Client: The target is a nucleotidyltransferase from Adonisia turfae: MGTAQSLSNTSEKKILTHKAVAASIQENLQSIQSFDVKSLELFGSVARNEATESSDLDFLVDFNSPATFDRYMDLKFFLENLFKCPIDLVTKRSLKPALQATVLKEAIRVA

My starting binder is a nanobody: QVQLVESGGGLVQAGGSLRLSCAASGYIFRYKDMGWFRQAPGKEREGVAAMHLGYEMPLYADSVKGRFTISRDKGKNTVYLQMDSLKPEDTATYYCAALGGYGSNGEKFQWGQGTQVTVSS

This is the structural model for those sequences.
């Protein structure tokens, strides 16, 4: 299993696959769990294998306890540093039920 | 490349209310979240509230939950902070921020200039 740095540093390609994202998350699982993460799911274009070089990464997170401002921001910045791209980070508990159902339709568990 | 303009600060009696506004212009969607931070004299800047712009998902610091409400006007790229039941401890300069976005130099925040909120007892 490679490190997070093996995903990010070529000047020619930044198209991430959901498998590559999942591998990076697993390699960094201790750090991610330190933010009190119960589950982390990938959704959006990367989850659908429709990503482009300009795609962001979309994650759905559930924390073991209600999200705090600091914990949410720390996880968001960690993921931005890990993947070198903008991160859409959304909590399960804060989504309206109708939007939650839509997001869960495509979500892939990565932690 | 993103500009943030705060308004709505002022002087208010304890127990009173204020509403802050932050208008964003430029390439804001890269950041995904907007929020409010505050800094009292001699203290570090601390997070107050944030909102994911697409899903309109709010988050709050524990010290303001139940008293402050973050909201947005999608048509204006404007985020608001309704501050109710204000306490002298809420006295600070309040800054709007665009959060994240992973810029070319690893910048995490784009900041506004700040607006003063003073709560007298």
């Amino acid at each position: 299993m490679g490190t997070a740095q093996s995903l990010s540093n070529t000047s020619e390609k930044k198209i991430l696959t959901h498998k590559a994202v999942a591998a990076s998350i697993q390699e960094n699982l201790q750090s991610i769990q330190s933010f009190d993460v119960k589950s982390l799911e990938l959704f959006g274009s990367v989850a659908r294998n429709e990503a482009t070089e300009s795609s962001d990464l979309d994650f759905l997170v559930d924390f073991n306890s209600p999200a705090t401002f600091d914990r949410y921001m720390d996880l968001k910045f960690f993921l931005e540093n890990l993947f070198k791209c903008p991160i859409d980070l959304v909590t399960k508990r804060s989504l309206k039920p109708a939007l939650q159902a839509t997001v869960l339709k495509e979500a892939i568990r990565v932690a | 490349q993103v500009q943030l303009v705060e308004s709505g600060g002022g002087l208010v009696q304890a127990g009173g209310s204020l509403r802050l506004s932050c208008a964003a212009s430029g390439y804001i969607f890269r950041y995904k979240d907007m929020g409010w931070f505050r800094q009292a004299p001699g203290k570090e800047r601390e997070g107050v509230a944030a909102m994911h712009l697409g899903y309109e998902m709010p988050l709050y610091a524990d010290s303001v939950k139940g008293r402050f409400t973050i909201s947005r006007d999608k048509g204006k790229n404007t985020v608001y902070l309704q501050m109710d039941s204000l306490k002298p401890e809420d006295t600070a300069t309040y800054y709007c921020a665009a959060l994240g976005g992973y810029g070319s130099n690893g910048e995490k925040f784009q900041w506004g200039q700040g607006t003063q909120v003073t709560v007298s007892s």

What is the site like?

Consultant: It spans helices, strands and loops, mixing hydrophobic and charged side chains. Structures and outcomes here are all computed predictions, with nothing measured in a lab. Numbering runs sequentially along each chain, not by an antibody scheme.

Client: How would you characterise the outcome of L99->W in the binder?

Consultant: Predicted binding is about unchanged. In CDR3, leucine touches target M73, and tryptophan also reaches K76 and F77. However, binder G101 loses its backbone hydrogen bond to target E80, so gains and losses may cancel. The starting design remains the current lead.

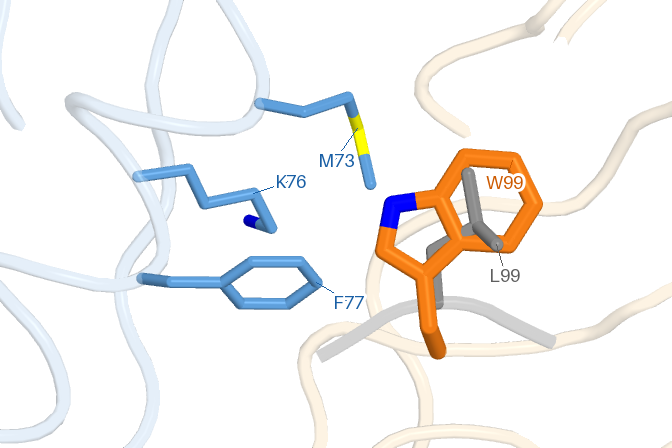
L99->W beside target M73, K76 and F77, with the old side chain gray, the new one orange and target residues blue. These views use one predicted model apiece and draw its polar contacts as dashes; a bond that most other predictions lack is treated as absent in the text.

Client: What follows from Y31->R + K32->R + F109->N?

Consultant: Decline, as modelled. In CDR1, R31 forms salt bridges with target D56, D58 and D88, but R32 gives up lysine's bridges to D56 and D88. In CDR3, N109 hardly reaches target F77, where phenylalanine rested. The new bridges apparently cannot cover those losses.

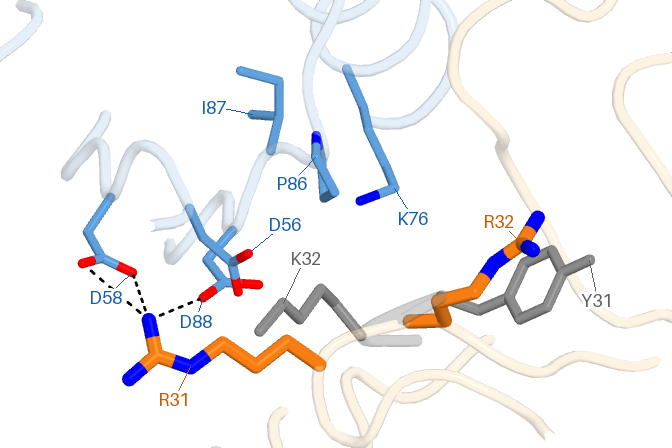
Y31->R + K32->R near target D56, D58 and D88.

Client: What does H52->N do to the strength of the complex?

Consultant: It is predicted to strengthen it, and this mutant becomes the current lead. Both CDR2 residues hydrogen-bond to target D88. The smaller asparagine may let its neighbours settle closer, since binder K32 now meets target P86 and I87, and binder Y55 meets D88.

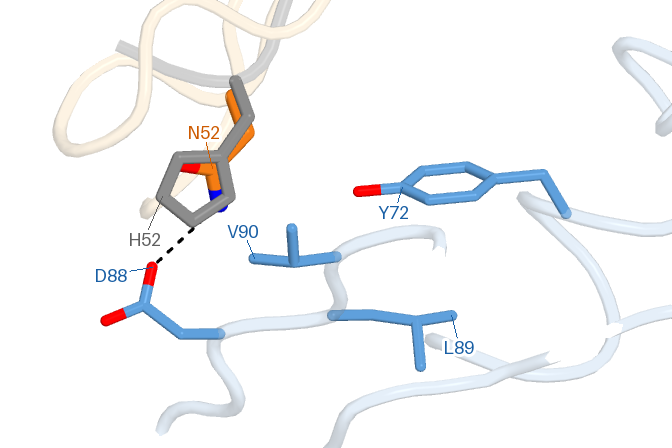
H52->N among target Y72, D88, L89 and V90.

Client: Is the interaction likely to be reinforced by N52->Y + F109->N?

Consultant: No, it is expected to be badly undermined. Y52 keeps the bond to target D88 and adds V90, but binder Y55 loses target F43 and D88, suggesting crowding. N109 again barely reaches target F77, so either change could be responsible.

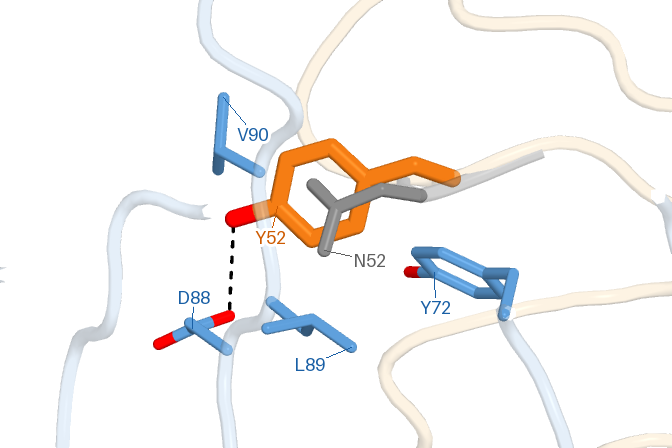
N52->Y with target Y72, D88 and V90.

Client: Does E56->D help, hurt, or stay neutral?

Consultant: It is predicted to be neutral, and the current lead keeps E56. Either acid in this CDR2 position pairs with target K96, so side-chain length seems to matter little.

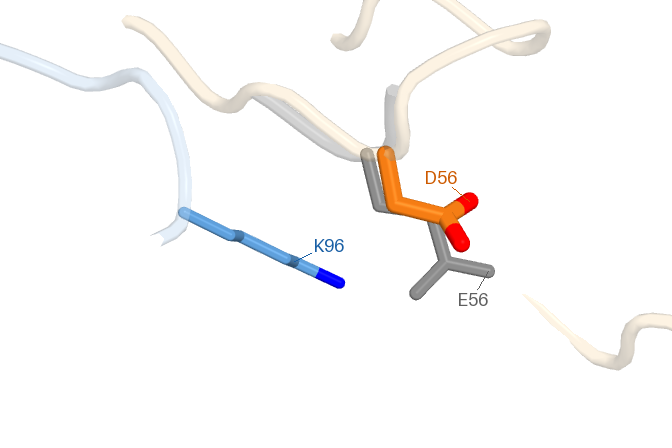
E56->D beside target K96.

Client: How does binding fare with E56->N + L99->F?

Consultant: Predicted binding is impaired. Uncharged asparagine forfeits the salt bridge to target K96, while F99 touches target M73 as leucine does. The missing charge is a plausible cause, though the two changes cannot be separated.

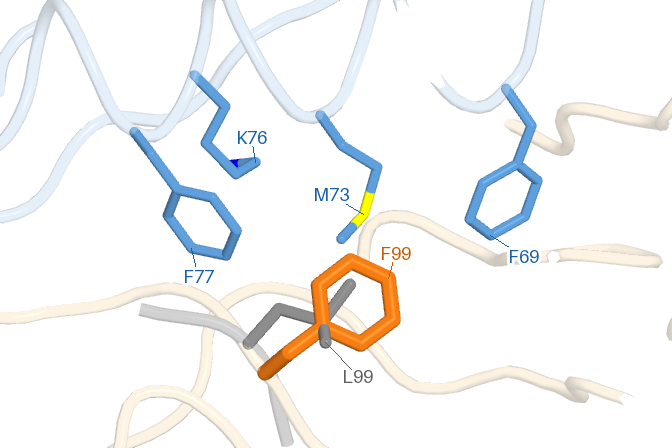
L99->F near target F69, M73 and F77.

Client: Briefly, what is the consequence of D33->S?

Consultant: A steep predicted decline. D33, in CDR1, hydrogen-bonds to target Y72 and forms a salt bridge with K76. Short, neutral serine only grazes them. As a lone change, this is good evidence that the pairing anchors the modelled interface.

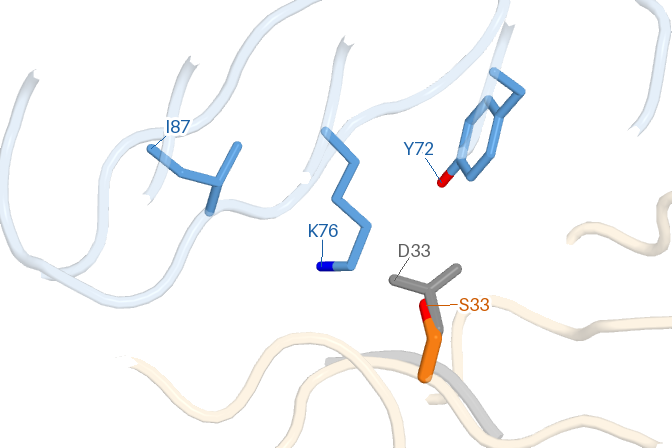
D33->S facing target Y72 and K76.

Client: What does L99->I + K108->L do to the complex?

Consultant: It strengthens it in the prediction, and both changes join the current lead. I99 keeps target M73 and adds F77, while L108 replaces a charged side chain against that same ring. Together they probably give this helix a better hydrophobic partner in CDR3.

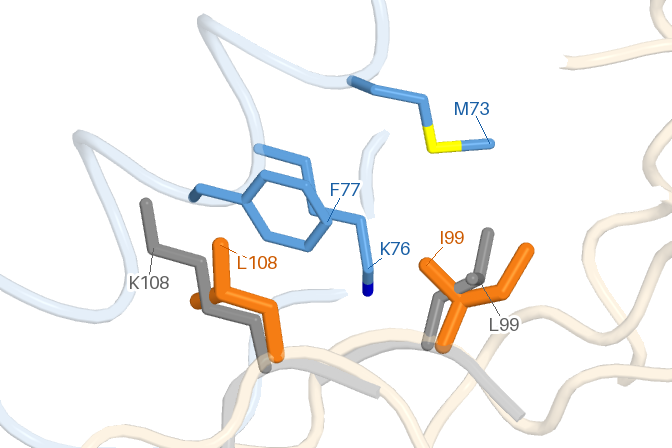
L99->I + K108->L against target M73, K76 and F77.

Client: Is K32->I + G101->K likely to reinforce the interaction?

Consultant: No, it is predicted to undermine it. I32 loses lysine's salt bridge to target D56 and its contacts with P86, I87 and D88. K101 retains the backbone bond to target E80 that glycine already makes, offering no evident compensation.

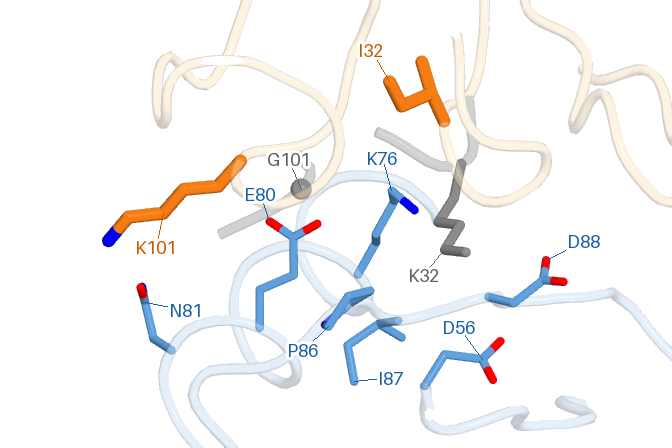
K32->I + G101->K with target D56, E80 and D88.

Client: How do you rate Y31->L + D33->R?

Consultant: It hurts predicted binding severely. The binder has no reliable modelled placement, so its new contacts are unknown. Arginine replaces the acid paired with target K76, making charge repulsion a reasonable guess.

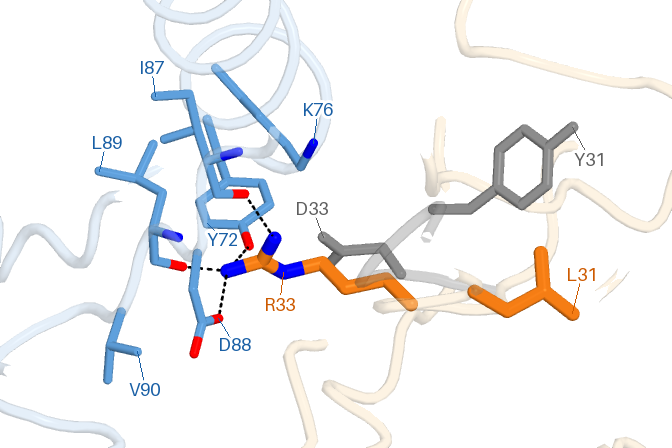
Y31->L + D33->R with target Y72, K76 and D88.

Client: What is the outcome of D33->L + A50->T + Y55->Q?

Consultant: Greatly impaired binding, by prediction. L33 touches target Y72, M73 and K76 but cannot make aspartate's polar bonds. In CDR2, T50 still meets target F69, while Q55 trades target F43 and L99 for a hydrogen bond to the K96 backbone. Losing the acid and losing the ring may both contribute.

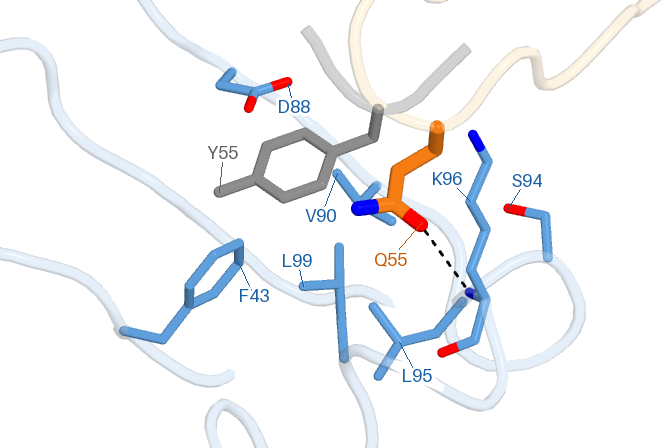
Y55->Q among target F43, V90, K96 and L99.

Client: And a verdict on M57->F + P58->T + G101->R?

Consultant: Improvement, as computed, so all three enter the current lead. F57, in CDR2, keeps target V90, T91 and S94 and exchanges L95 for aromatic Y72. T58, like proline, makes no lasting contact. R101 keeps the backbone bond and lies along target E80, K84 and C85, despite K84's like charge. Added packing may explain the gain, but no single change can claim it.

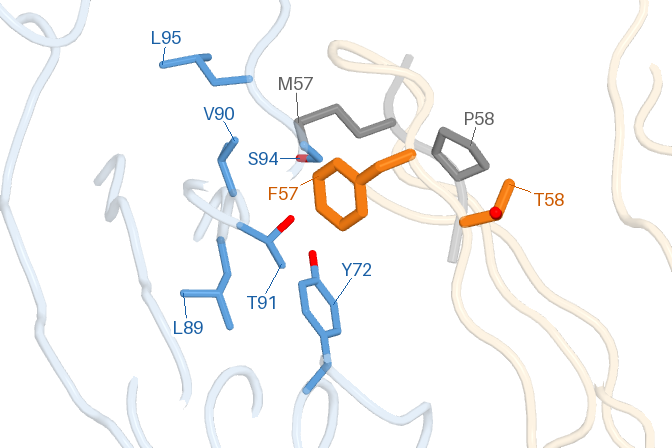
M57->F + P58->T near target Y72, V90, T91 and S94.

Client: How does L59->F + G100->I + L108->F affect the complex's strength?

Consultant: It is expected to weaken it sharply. F59, in CDR2, adds target T91 to leucine's A67, F69 and Y72, but F108 loses target F77. I100 only brushes target E80, and replacing flexible glycine may strain CDR3.

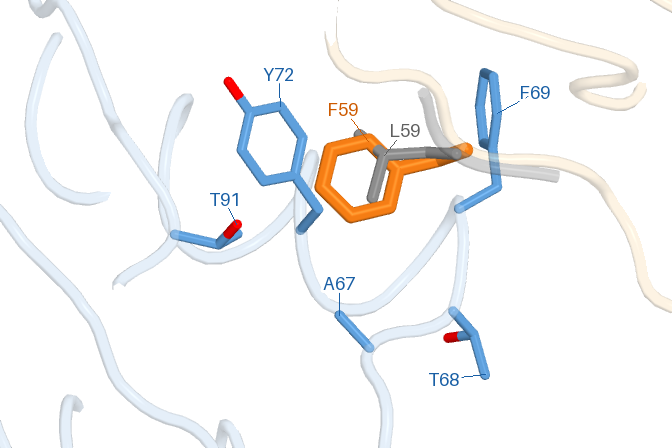
L59->F beside target A67, F69, Y72 and T91.

Client: Would Y55->H + F57->I + G100->Y reinforce the interaction?

Consultant: No, the prediction has it heavily undermined. H55 gains a hydrogen bond to target D88 but loses the target's F43, L95 and L99. I57 drops target Y72 and T91. Although Y100 reaches target E80 and C85, binder L108 leaves F77. The lost hydrophobic contacts probably outweigh the additions.

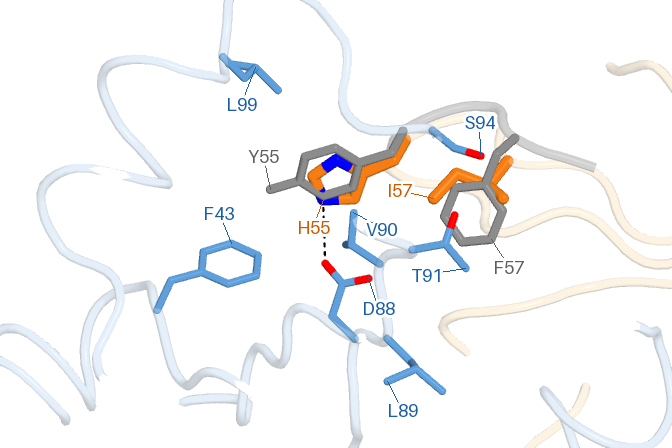
Y55->H + F57->I among target F43, D88, V90 and S94.

Client: What is your rating of K32->R + N52->V?

Consultant: It hurts predicted binding greatly. R32 loses the bridge to target D56, and valine touches target Y72 but cannot hydrogen-bond to D88. Binder D33 also loses its bond to Y72, suggesting that the whole polar network is disturbed.

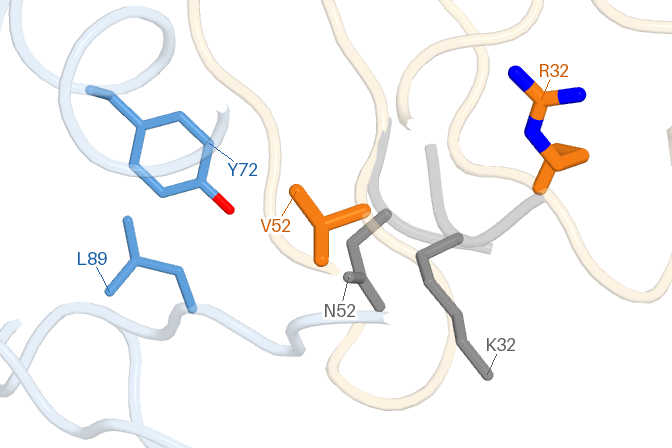
K32->R + N52->V near target Y72 and L89, with the old binder laid onto the new pose.

Client: How would you characterise L59->F + G100->D?

Consultant: Predicted binding is strongly impaired. F59 adds target T68 and T91, while D100 puts a negative charge beside target E80. Repulsion is plausible, but so is trouble from losing glycine or enlarging residue 59.

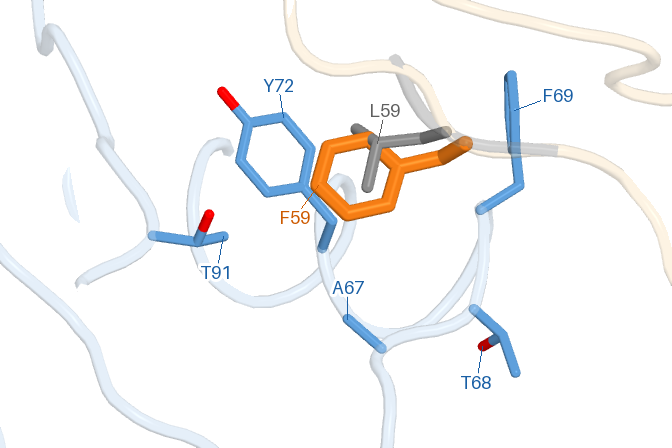
L59->F with target A67, T68, F69, Y72 and T91.

Client: Which design comes out best overall?

Consultant: The one carrying H52->N + M57->F + P58->T + L99->I + G101->R + K108->L. It is predicted to bind far better than the start, with a confidently modelled interface.

Its sequence is: QVQLVESGGGLVQAGGSLRLSCAASGYIFRYKDMGWFRQAPGKEREGVAAMNLGYEFTLYADSVKGRFTISRDKGKNTVYLQMDSLKPEDTATYYCAAIGRYGSNGELFQWGQGTQVTVSS

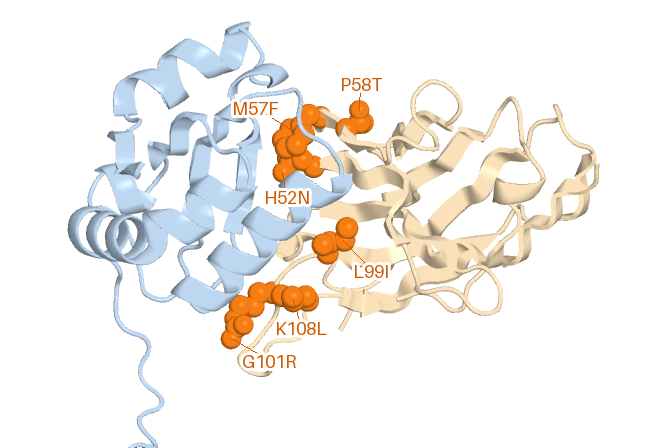
The whole final complex, with the target pale blue, the binder pale orange and side chains that differ from the start as orange spheres.

Client: So what does this target want from a binder?

Consultant: The predictions favor matched polar anchors alongside hydrophobic packing. The clearest anchor is binder D33, facing target Y72 and K76. They also favor lysine at 32 for target D56, a small hydrogen-bonding asparagine at 52 for D88, and either acid at 56 for K96.

For packing, the favored design sets aromatic Y55 and F57 around target V90, with Y55 reaching F43 and F57 reaching Y72. Binder F37, A50 and L59 cover target F69. Binder I99, L108 and F109 gather around target F77, and R101 lies along target E80.

The predictions argue against removing the acid at 33. With less certainty, because those changes come in combinations, they also disfavor replacing K32 even with arginine, putting tyrosine or valine at 52, shrinking Y55 or F109, enlarging L59, and replacing G100. Extra contacts alone do not assure better predicted binding, especially when an existing anchor is lost.